# Side-chain swaps in an antibody Fv against a PerC family transcriptional regulator

Target, a PerC family transcriptional regulator: MTDFEKEVALAKRLERSYLWRRAARQWLAVIDIVPDAQERLRDALIARREQCISYGNCFCGEYGGISEARIIEQ

Starting Fv, numbered sequentially along each chain: VH: EVQLVQSGAEVKKPGASVKVSCKASGYTFTLDAIHWVRQAPGQGLEWIGGIIDGVDDTFYRRKFQGRVTMTADTSTSTVYMELSSLRSEDTAVYYCARDEDPFSGFDYWGQGTLVTVSS VL: DVQVTQSPSSLSASVGDRVTITCRSSESLGKSFMPSMLSWYLHKPGKAPQLLIYEASKRASGVPDRFSGSGSGTDFTLTISSLQPEDFATYYCQQRRSYPFTFGQGTKVEIK

Here is the predicted structure of the unmutated complex.
């Protein structure tokens, strides 16, 4: 896997684990390594990060109200 | 633009396995998850599990754990679901479905694959 | 597991009627004003399901304005403001807040 693919994979795992604030930070790291010529990809990743931020703000202000996340069983 | 095309109908005996394919095309800037959902005759929709494209992390509903395996072939953009130890109650139409992120619903669906399990 | 239960199980209505289907979750899908991971699908015999609504109230691309979703917490509603002949189908809600993702049992809408 390329460095880009590894960073994206981590962001997706964080999202699917409902770790929204960490996923948003990871998407920023992904955005920082997208080549400037790939403007459509960069814009899509920015929008995805913004959705993670929105979900994270809902949870961040309510940390005491959310005590656990469900775990994917394998 | 996004299309999911599934393999054809299958007839199986109890105790056999089935492997259904789902070929994706038409997307360029998203890394998706592919989910599998089935509908038995006269029943509603039942989520089976999913696979995160590009990294092959899988998540299965507990009742299928140990009988289901989902794999991906990124070179052909194809996802597979294999269900083993088939029973008559596994007779259903099996759908693959995509989400592009965890916030959206399943926006693109395959045409469905009928799997019939009969003696 | 989080269960979602639809009401009614079936209904008959005429073209032009306002139709309301409810979906109740066994656990809260979030507080008021939070995004709710609740989707609505339309399913016709012999066809794949079609996404109508996601995040409780957002219409999917290409979905007509007559479909709207609302609700938060445990109570959610799909409304069809003016039923059309092509809206005869079974409707399902789905929660995606907790694994496993679960669907309601379905609501069959029959056009008179």
């Amino acid at each position: 896997m390329t460095d880009f693919e590894k960073e994206v994979a981590l962001a997706k795992r964080l999202e699917r684990s409902y770790l929204w604030r960490r996923a948003a930070r990871q998407w920023l790291a992904v955005i920082d390594i997208v080549p400037d010529a790939q403007e459509r990809l960069r814009d899509a990743l920015i929008a995805r990060r913004e959705q993670c931020i929105s979900y994270g703000n809902c949870f961040c202000g309510e940390y005491g109200g959310i005590s656990e996340a469900r775990i994917i069983e394998q | 633009e996004v299309q999911l095309v599934q393999s054809g109908a299958e007839v199986k005996k109890p105790g056999a396995s089935v492997k259904v394919s789902c070929k994706a095309s038409g997307y360029t800037f998203t890394l998706d998850a592919i989910h599998w959902v089935r509908q038995a005759p006269g029943q509603g929709l039942e989520w089976i599990g999913g696979i995160i494209d590009g990294v092959d992390d899988t998540f299965y509903r507990r009742k299928f754990q140990g009988r289901v395996t989902m794999t991906a072939d990124t070179s052909t953009s194809t996802v597979y679901m294999e269900l083993s130890s088939l029973r008559s109650e596994d007779t259903a139409v099996y759908y693959c479905a995509r989400d592009e992120d965890p916030f959206s619903g399943f926006d693109y669906w395959g045409q469905g694959t009928l799997v019939t399990v009969s003696s | 597991d989080v269960q979602v239960t639809q009401s009614p199980s079936s209904l008959s209505a005429s073209v032009g009627d306002r139709v309301t289907i409810t979906c109740r979750s066994s656990e809260s899908l979030g507080k008021s004003f939070m995004p709710s991971m609740l989707s609505w699908y339309l399913h016709k015999p012999g066809k794949a399901p079609q996404l109508l609504i996601y995040e409780a109230s957002k219409r999917a691309s290409g979905v007509p304005d007559r479909f709207s979703g609302s609700g938060s917490g445990t109570d959610f509603t799909l409304t069809i403001s003016s039923l059309q002949p092509e809206d005869f189908a079974t409707y399902y809600c789905q929660q995606r807040r907790s694994y496993p993702f679960t669907f309601g049992q379905g609501t069959k809408v029959e056009i008179k």

All structures and effects on binding described here were computed, not measured.

## Heavy-chain Phe59 to Ile and Asp101 to Ser; light-chain Pro35 to His

These swaps probably improved binding over the starting design. In CDR-L1, His35 kept proline's packing against target Tyr55 and Cys58 and added a hydrogen bond to Ser54. Heavy-chain Ile59 gave up packing on target Ile72, while Ser101 removed a barely engaged charge from CDR-H3. The binder also shifted, further obscuring which swap mattered. This variant became the running best.

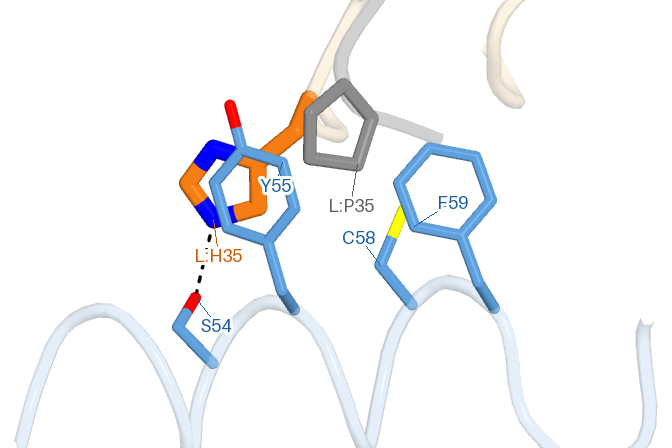
Light-chain Pro35 to His near target Ser54, Tyr55 and Cys58, with the old side chain gray, the new one orange and target residues blue. Throughout, dashed lines are the polar contacts of just the one model drawn; some don't hold up in repeat predictions, and the text doesn't count them.

## Heavy-chain Leu31 to Ile and Glu100 to Asp; light-chain Arg96 to Gln

Computationally, this variant bound less favorably than the running best. In CDR-H1, Ile31 still lay against target Val8 and Ala9 but lost Glu5, perhaps because isoleucine branches closer to the backbone. Heavy-chain Asp100 preserved the salt bridges to target Lys12 and Arg48, and light-chain Gln96 kept the backbone hydrogen bond to target Tyr18. These small differences did not clearly explain the result, and the variant was dropped.

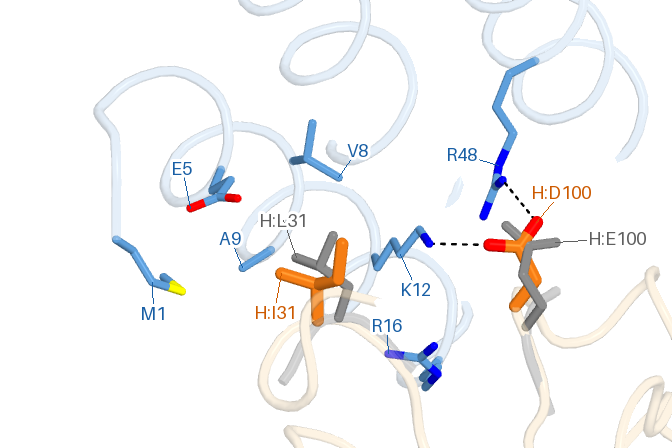
Heavy-chain Leu31 to Ile and Glu100 to Asp, with target Glu5, Val8, Ala9, Lys12 and Arg48.

## Heavy-chain Ile52 to Leu, Val55 to Leu, Thr58 to Ile and Phe103 to Arg

Carrying these swaps, the binder formed a stronger predicted interaction than the running best. Arginine combines a long hydrocarbon stem with a charged tip. In CDR-H3, Arg103 kept the packing on target Trp20, Gln51 and Tyr55 and added a salt bridge to Glu15 and a hydrogen bond to Gln51, despite lying near the positive Arg48.

In CDR-H2, Ile58 rested against target Glu73 and paired backbones with target Ile71, while Leu52 and Leu55 changed few contacts. All four swaps were carried forward.

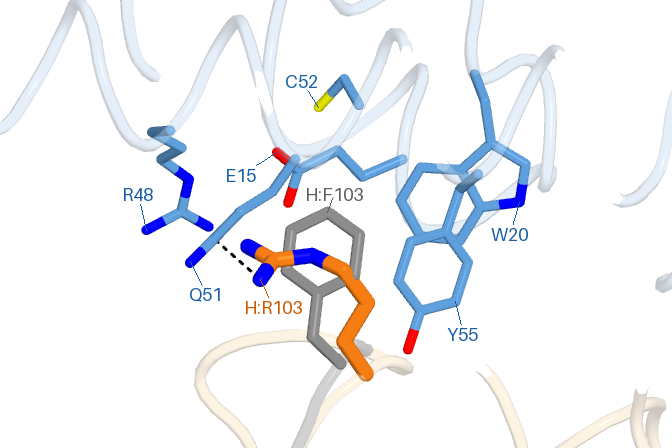
Heavy-chain Phe103 to Arg among target Glu15, Trp20, Arg48, Gln51 and Tyr55.

## Heavy-chain Asp32 to Tyr and Glu100 to Asp; light-chain Lys31 to Ile

In this binder, the swaps sharply reduced predicted binding. Heavy-chain Asp32 and Glu100 had both formed salt bridges with target Lys12, and light-chain Lys31 had only grazed target Cys58. The variant could not be placed reliably on the target, so its new contacts were unknown. It was discarded.

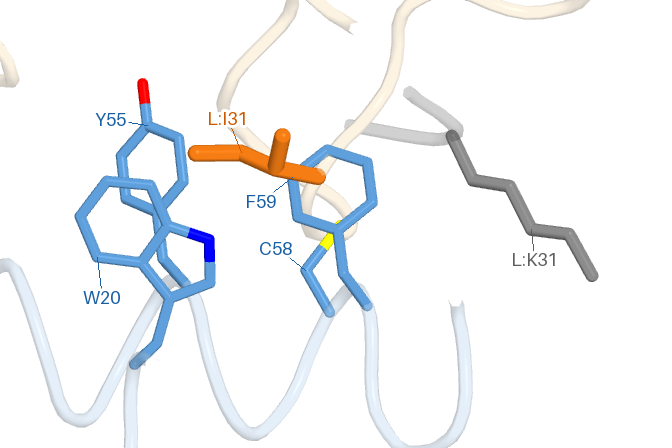
Light-chain Lys31 to Ile, overlaid on the earlier pose near target Trp20, Tyr55, Cys58 and Phe59.

## Heavy-chain Leu31 to Phe; light-chain Leu29 to His and Tyr99 to Phe

These swaps probably impaired binding severely and were not kept. No dependable structure emerged. Heavy-chain Phe31 may have been too bulky for leucine's place on target Val8 and Ala9. In CDR-L3, Phe99 lacked the hydroxyl that had bonded to the backbone of target Arg16. Light-chain Leu29 had made only slight contact with target Phe59.

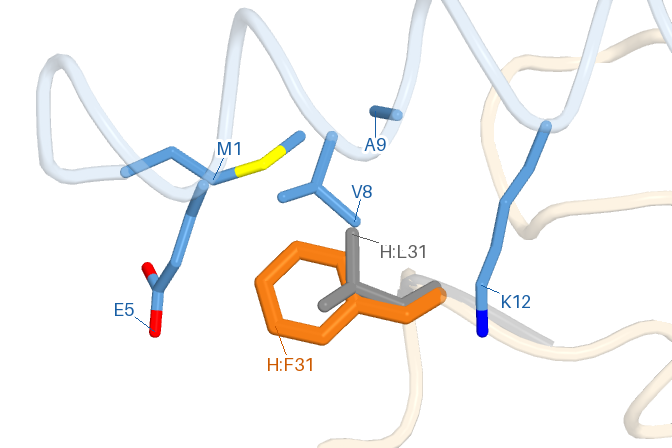
Heavy-chain Leu31 to Phe, overlaid on the earlier pose beside target Glu5, Val8 and Ala9.

## Heavy-chain Leu52 to Gln and Arg103 to Met; light-chain Ser98 to Tyr and Pro100 to Lys

Computationally, this variant bound far less favorably than the running best. Heavy-chain Met103 still covered target Trp20 and Tyr55, but its neutral side chain lost the bonds to Glu15 and Gln51. The CDR-L3 swaps removed packing on target Gly64 and Glu68, and the binder moved. A hydrogen bond from heavy-chain Gln52 to target Arg16 apparently did not compensate, and the variant was set aside.

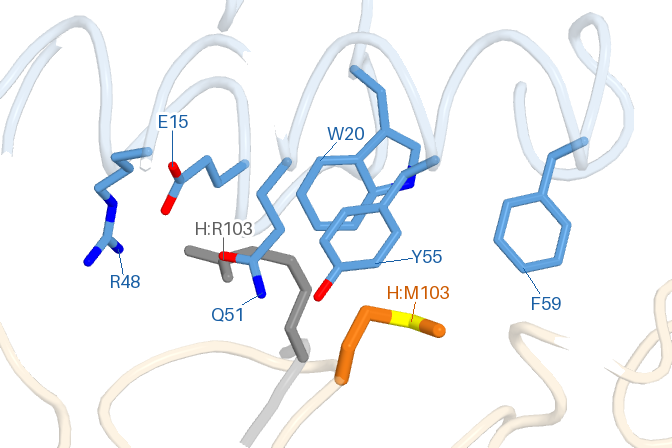
Heavy-chain Arg103 to Met, with target Glu15, Trp20, Gln51 and Tyr55.

## Heavy-chain Asp32 to Tyr, Glu100 to Asp and Ser104 to Thr

With these swaps, the modelled interaction was stronger than that of the running best, and all three were adopted. In CDR-H3, the shorter Asp100 still bridged target Lys12 and Arg48 and gained a backbone hydrogen bond to Arg16. Heavy-chain Tyr32 gave up a salt bridge to target Lys12, and heavy-chain position 104 made no lasting contact before or after.

The first two swaps had fared badly alongside light-chain Lys31 to Ile. That cast suspicion on the isoleucine, although heavy-chain Thr104 might also have helped indirectly.

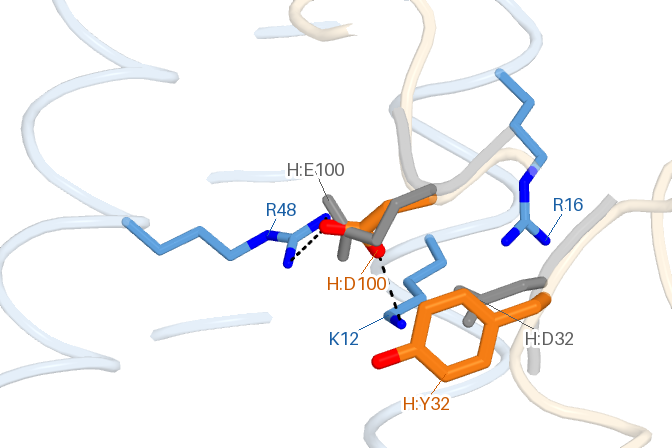
Heavy-chain Glu100 to Asp and Asp32 to Tyr, with target Lys12, Arg16 and Arg48.

## Heavy-chain Asp56 to Phe and Ile58 to Phe; light-chain Arg97 to Tyr and Tyr99 to Phe

In this binder, the swaps greatly reduced predicted binding and were rejected. Neither new CDR-H2 ring found a steady partner. In CDR-L3, Tyr97 and Phe99 kept their packing on target Phe59 and Tyr18, respectively, but lost the salt bridge to Glu62 and the hydrogen bond to the Arg16 backbone. Packing alone seemed insufficient for this loop.

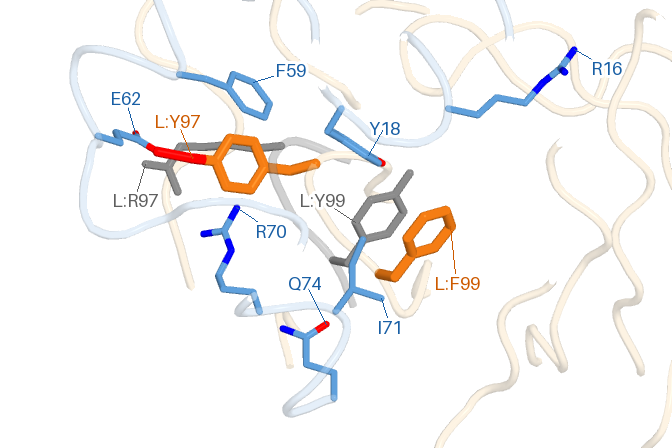
Light-chain Tyr99 to Phe and Arg97 to Tyr, with target Arg16, Tyr18, Phe59 and Glu62.

## Heavy-chain Leu31 to Glu; light-chain Lys58 to Leu

This pair probably weakened binding greatly and was dropped. Heavy-chain Glu31 gained a salt bridge to target Lys12 but stopped packing on Glu5 and Ala9. A carboxylate plausibly suited this patch poorly, since it is costly to strip of water and target Glu5 carries the same charge. However, the CDR-L2 swap, which removed a glancing contact with target Gln51, could have contributed.

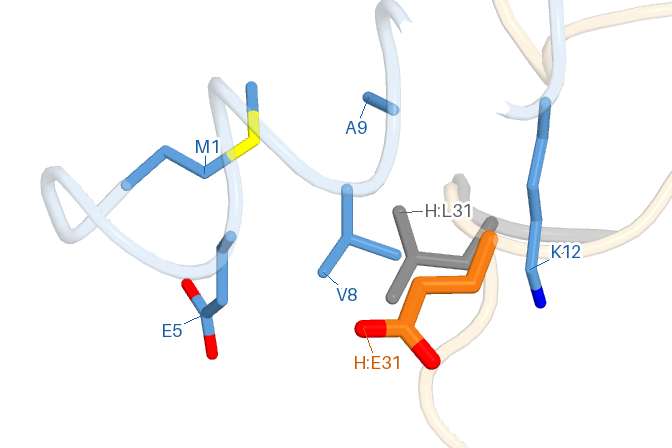
Heavy-chain Leu31 to Glu beside target Glu5, Val8, Ala9 and Lys12.

## Heavy-chain Asp53 to Pro; light-chain Arg96 to Gln

Computationally, this variant bound more favorably than the running best and replaced it. Heavy-chain Pro53 gave up a salt bridge to target Arg13, and several backbone hydrogen bonds to target Arg16 disappeared. In exchange, heavy-chain Leu52 settled against target Lys12 and Arg13, and heavy-chain Leu55 against target Ala9. Proline restricts the backbone and may have shaped CDR-H2 to present those leucines.

Light-chain Gln96 retained the backbone bond to target Tyr18. Both it and heavy-chain Asp100 had now appeared in improved variants, leaving heavy-chain Ile31 the likeliest liability in the second variant.

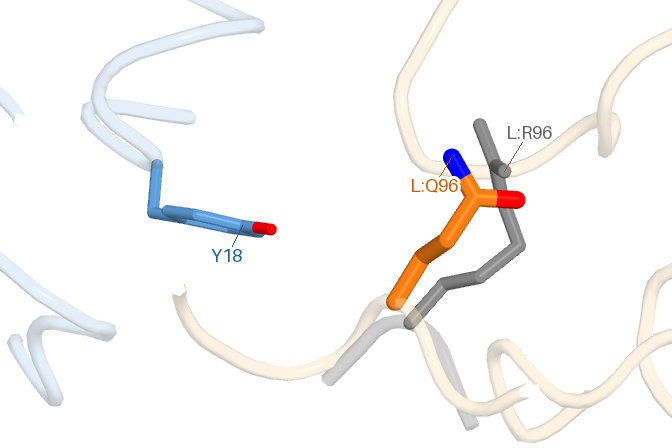
Light-chain Arg96 to Gln beside target Tyr18.

## Heavy-chain Tyr32 to Asp and Ile58 to Thr; light-chain His35 to Lys

Carrying these swaps, the binder formed a much weaker predicted interaction than the running best. Heavy-chain Asp32 recovered its salt bridge to target Lys12, while heavy-chain Thr58 lost only marginal contacts. Light-chain Lys35 leaned on target Tyr55 without histidine's backbone hydrogen bond, and contacts with target Glu68 vanished elsewhere. Again an added salt bridge had not ensured a gain, and the variant was discarded.

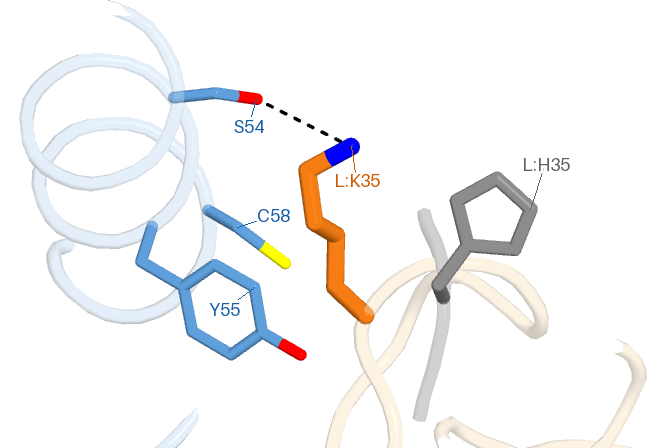
Light-chain His35 to Lys, with target Ser54, Tyr55 and Cys58.

## Heavy-chain Ile58 to Trp, Ser101 to Tyr and Arg103 to Phe; light-chain Arg97 to Tyr

Here the four aromatic swaps sharply reduced predicted binding and were not kept. Heavy-chain Ser101 had hydrogen-bonded to target Glu15, and light-chain Arg97 had paired with target Glu62. Losing those partners while adding bulk may have spoiled the fit, but the modelled complex was too uncertain to tell.

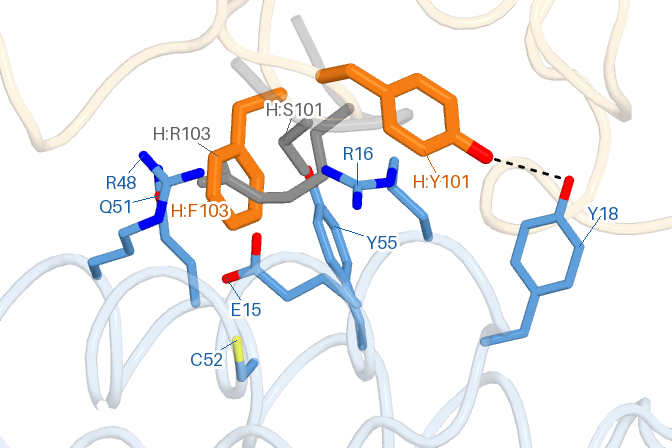
Heavy-chain Arg103 to Phe and Ser101 to Tyr, with target Glu15, Arg48, Gln51 and Tyr55.

## Heavy-chain Gly50 to Ala, Leu55 to Ile and Ser101 to Asp; light-chain Gly30 to Lys

These swaps probably impaired binding severely, and the running best stood. With no reliable placement, the causes remained speculative. Heavy-chain Asp101 could have repelled target Glu15, and heavy-chain Ile55 could have disturbed leucine's fit against target Ala9, Leu10 and Arg13. Both glycines had scarcely met the target.

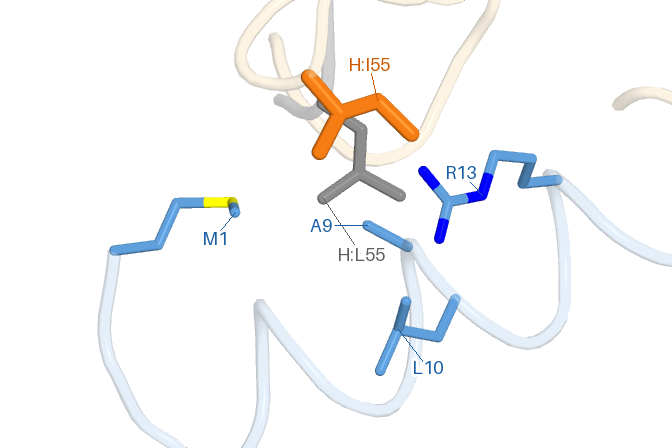
Heavy-chain Leu55 to Ile, overlaid on the earlier pose near target Ala9, Leu10 and Arg13.

## Heavy-chain Ile59 to Phe, Ser101 to Asp and Arg103 to Phe

Computationally, the binder with these starting residues restored bound far less favorably than the running best. As it shifted, heavy-chain position 59 moved from target Glu68 to Arg16. Heavy-chain Asp101 lost serine's hydrogen bond to target Glu15, consistent with repulsion between acids. Heavy-chain Phe103 covered the same target residues as arginine, so its packing offered no explanation. The variant was dropped.

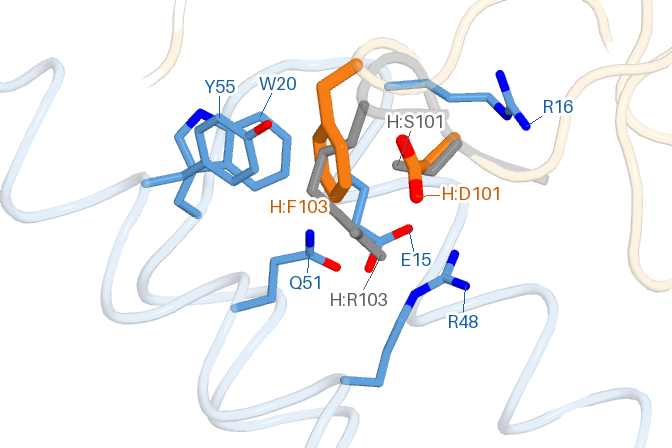
Heavy-chain Arg103 to Phe and Ser101 to Asp, with target Glu15, Trp20, Gln51 and Tyr55.

## Light-chain Lys31 to Ile and Met34 to Val

With this pair, the modelled interaction was much weaker than that of the running best. In CDR-L1, Ile31 gained packing on target Tyr18 and Trp20, while the shorter Val34 no longer reached target Cys58. CDR-H2 also lost contacts with target Lys12 and Arg16, suggesting that the local gain came at a cost across the interface. Neither swap was kept.

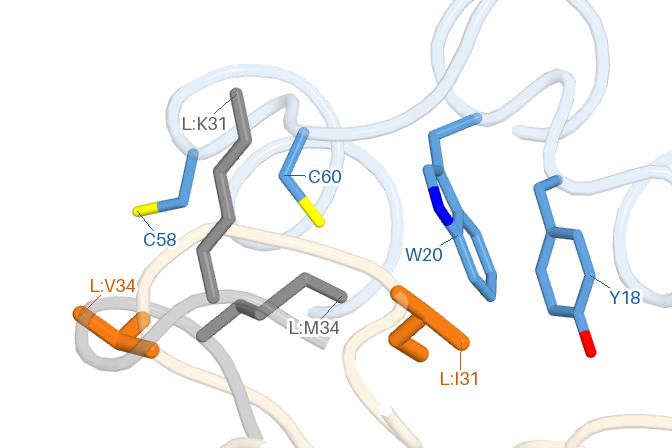
Light-chain Lys31 to Ile and Met34 to Val near target Tyr18, Trp20 and Cys58, with the old binder overlaid on the new pose.

## Heavy-chain Asp57 to Arg, Ile58 to Thr and Ser101 to Arg; light-chain Tyr99 to Asn

In this binder, the swaps greatly reduced predicted binding and were rejected. No trustworthy complex resulted. Heavy-chain Asp57 had lain against target Arg13 and formed a salt bridge with Arg16, so reversing its charge plausibly caused repulsion. Light-chain Asn99 also lacked the ring that had covered target Tyr18, Gly65 and Glu68.

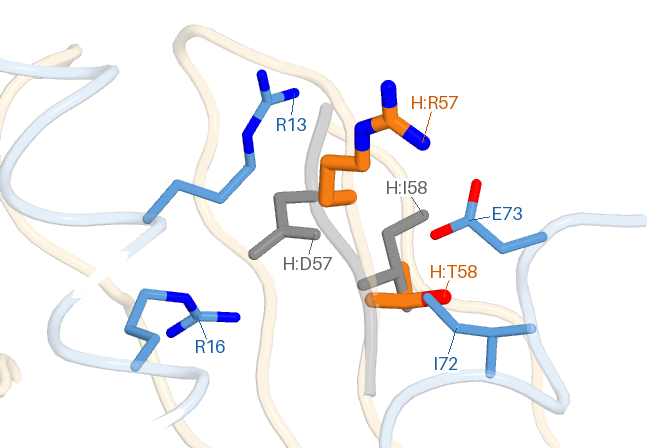
Heavy-chain Asp57 to Arg and Ile58 to Thr, overlaid on the earlier pose near target Arg13, Arg16, Ile72 and Glu73.

## The resulting design and what the target favored

The best design overall was the variant that added heavy-chain Pro53 and light-chain Gln96, and it was predicted to bind far better than the start. It also inherited heavy-chain Tyr32, Leu52, Leu55, Ile58, Ile59, Asp100, Ser101, Arg103 and Thr104, and light-chain His35.

Final sequence: VH: EVQLVQSGAEVKKPGASVKVSCKASGYTFTLYAIHWVRQAPGQGLEWIGGILPGLDDIIYRRKFQGRVTMTADTSTSTVYMELSSLRSEDTAVYYCARDDSPRTGFDYWGQGTLVTVSS VL: DVQVTQSPSSLSASVGDRVTITCRSSESLGKSFMHSMLSWYLHKPGKAPQLLIYEASKRASGVPDRFSGSGSGTDFTLTISSLQPEDFATYYCQQQRSYPFTFGQGTKVEIK

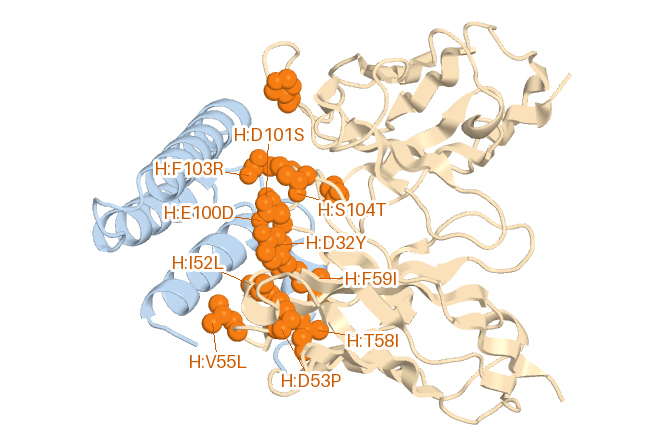
The final complex, with the target pale blue, the binder pale orange and side chains that differ from the start as orange spheres.

Because swaps always came in groups, preferences at single positions remained inferences. Along the target's first helix, the predictions favored leucines at heavy-chain 31, 52 and 55, with proline at 53. They favored acids at heavy-chain 57 and 100, facing target Arg16, Lys12 and Arg48. A small, neutral hydrogen-bonding residue suited heavy-chain 101 beside target Glu15, and arginine suited heavy-chain 103 over target Trp20, Gln51 and Tyr55.

On the light chain, the predictions favored Met34 reaching target Cys58, His35 beside target Tyr55, Arg97 paired with target Glu62, and Tyr99 with both its ring and its hydroxyl. They disfavored variants that replaced heavy-chain Leu31, put charge or bulk at heavy-chain 101, made heavy-chain 57 positive, placed isoleucine at light-chain 31 or stripped CDR-L3 of its polar contacts.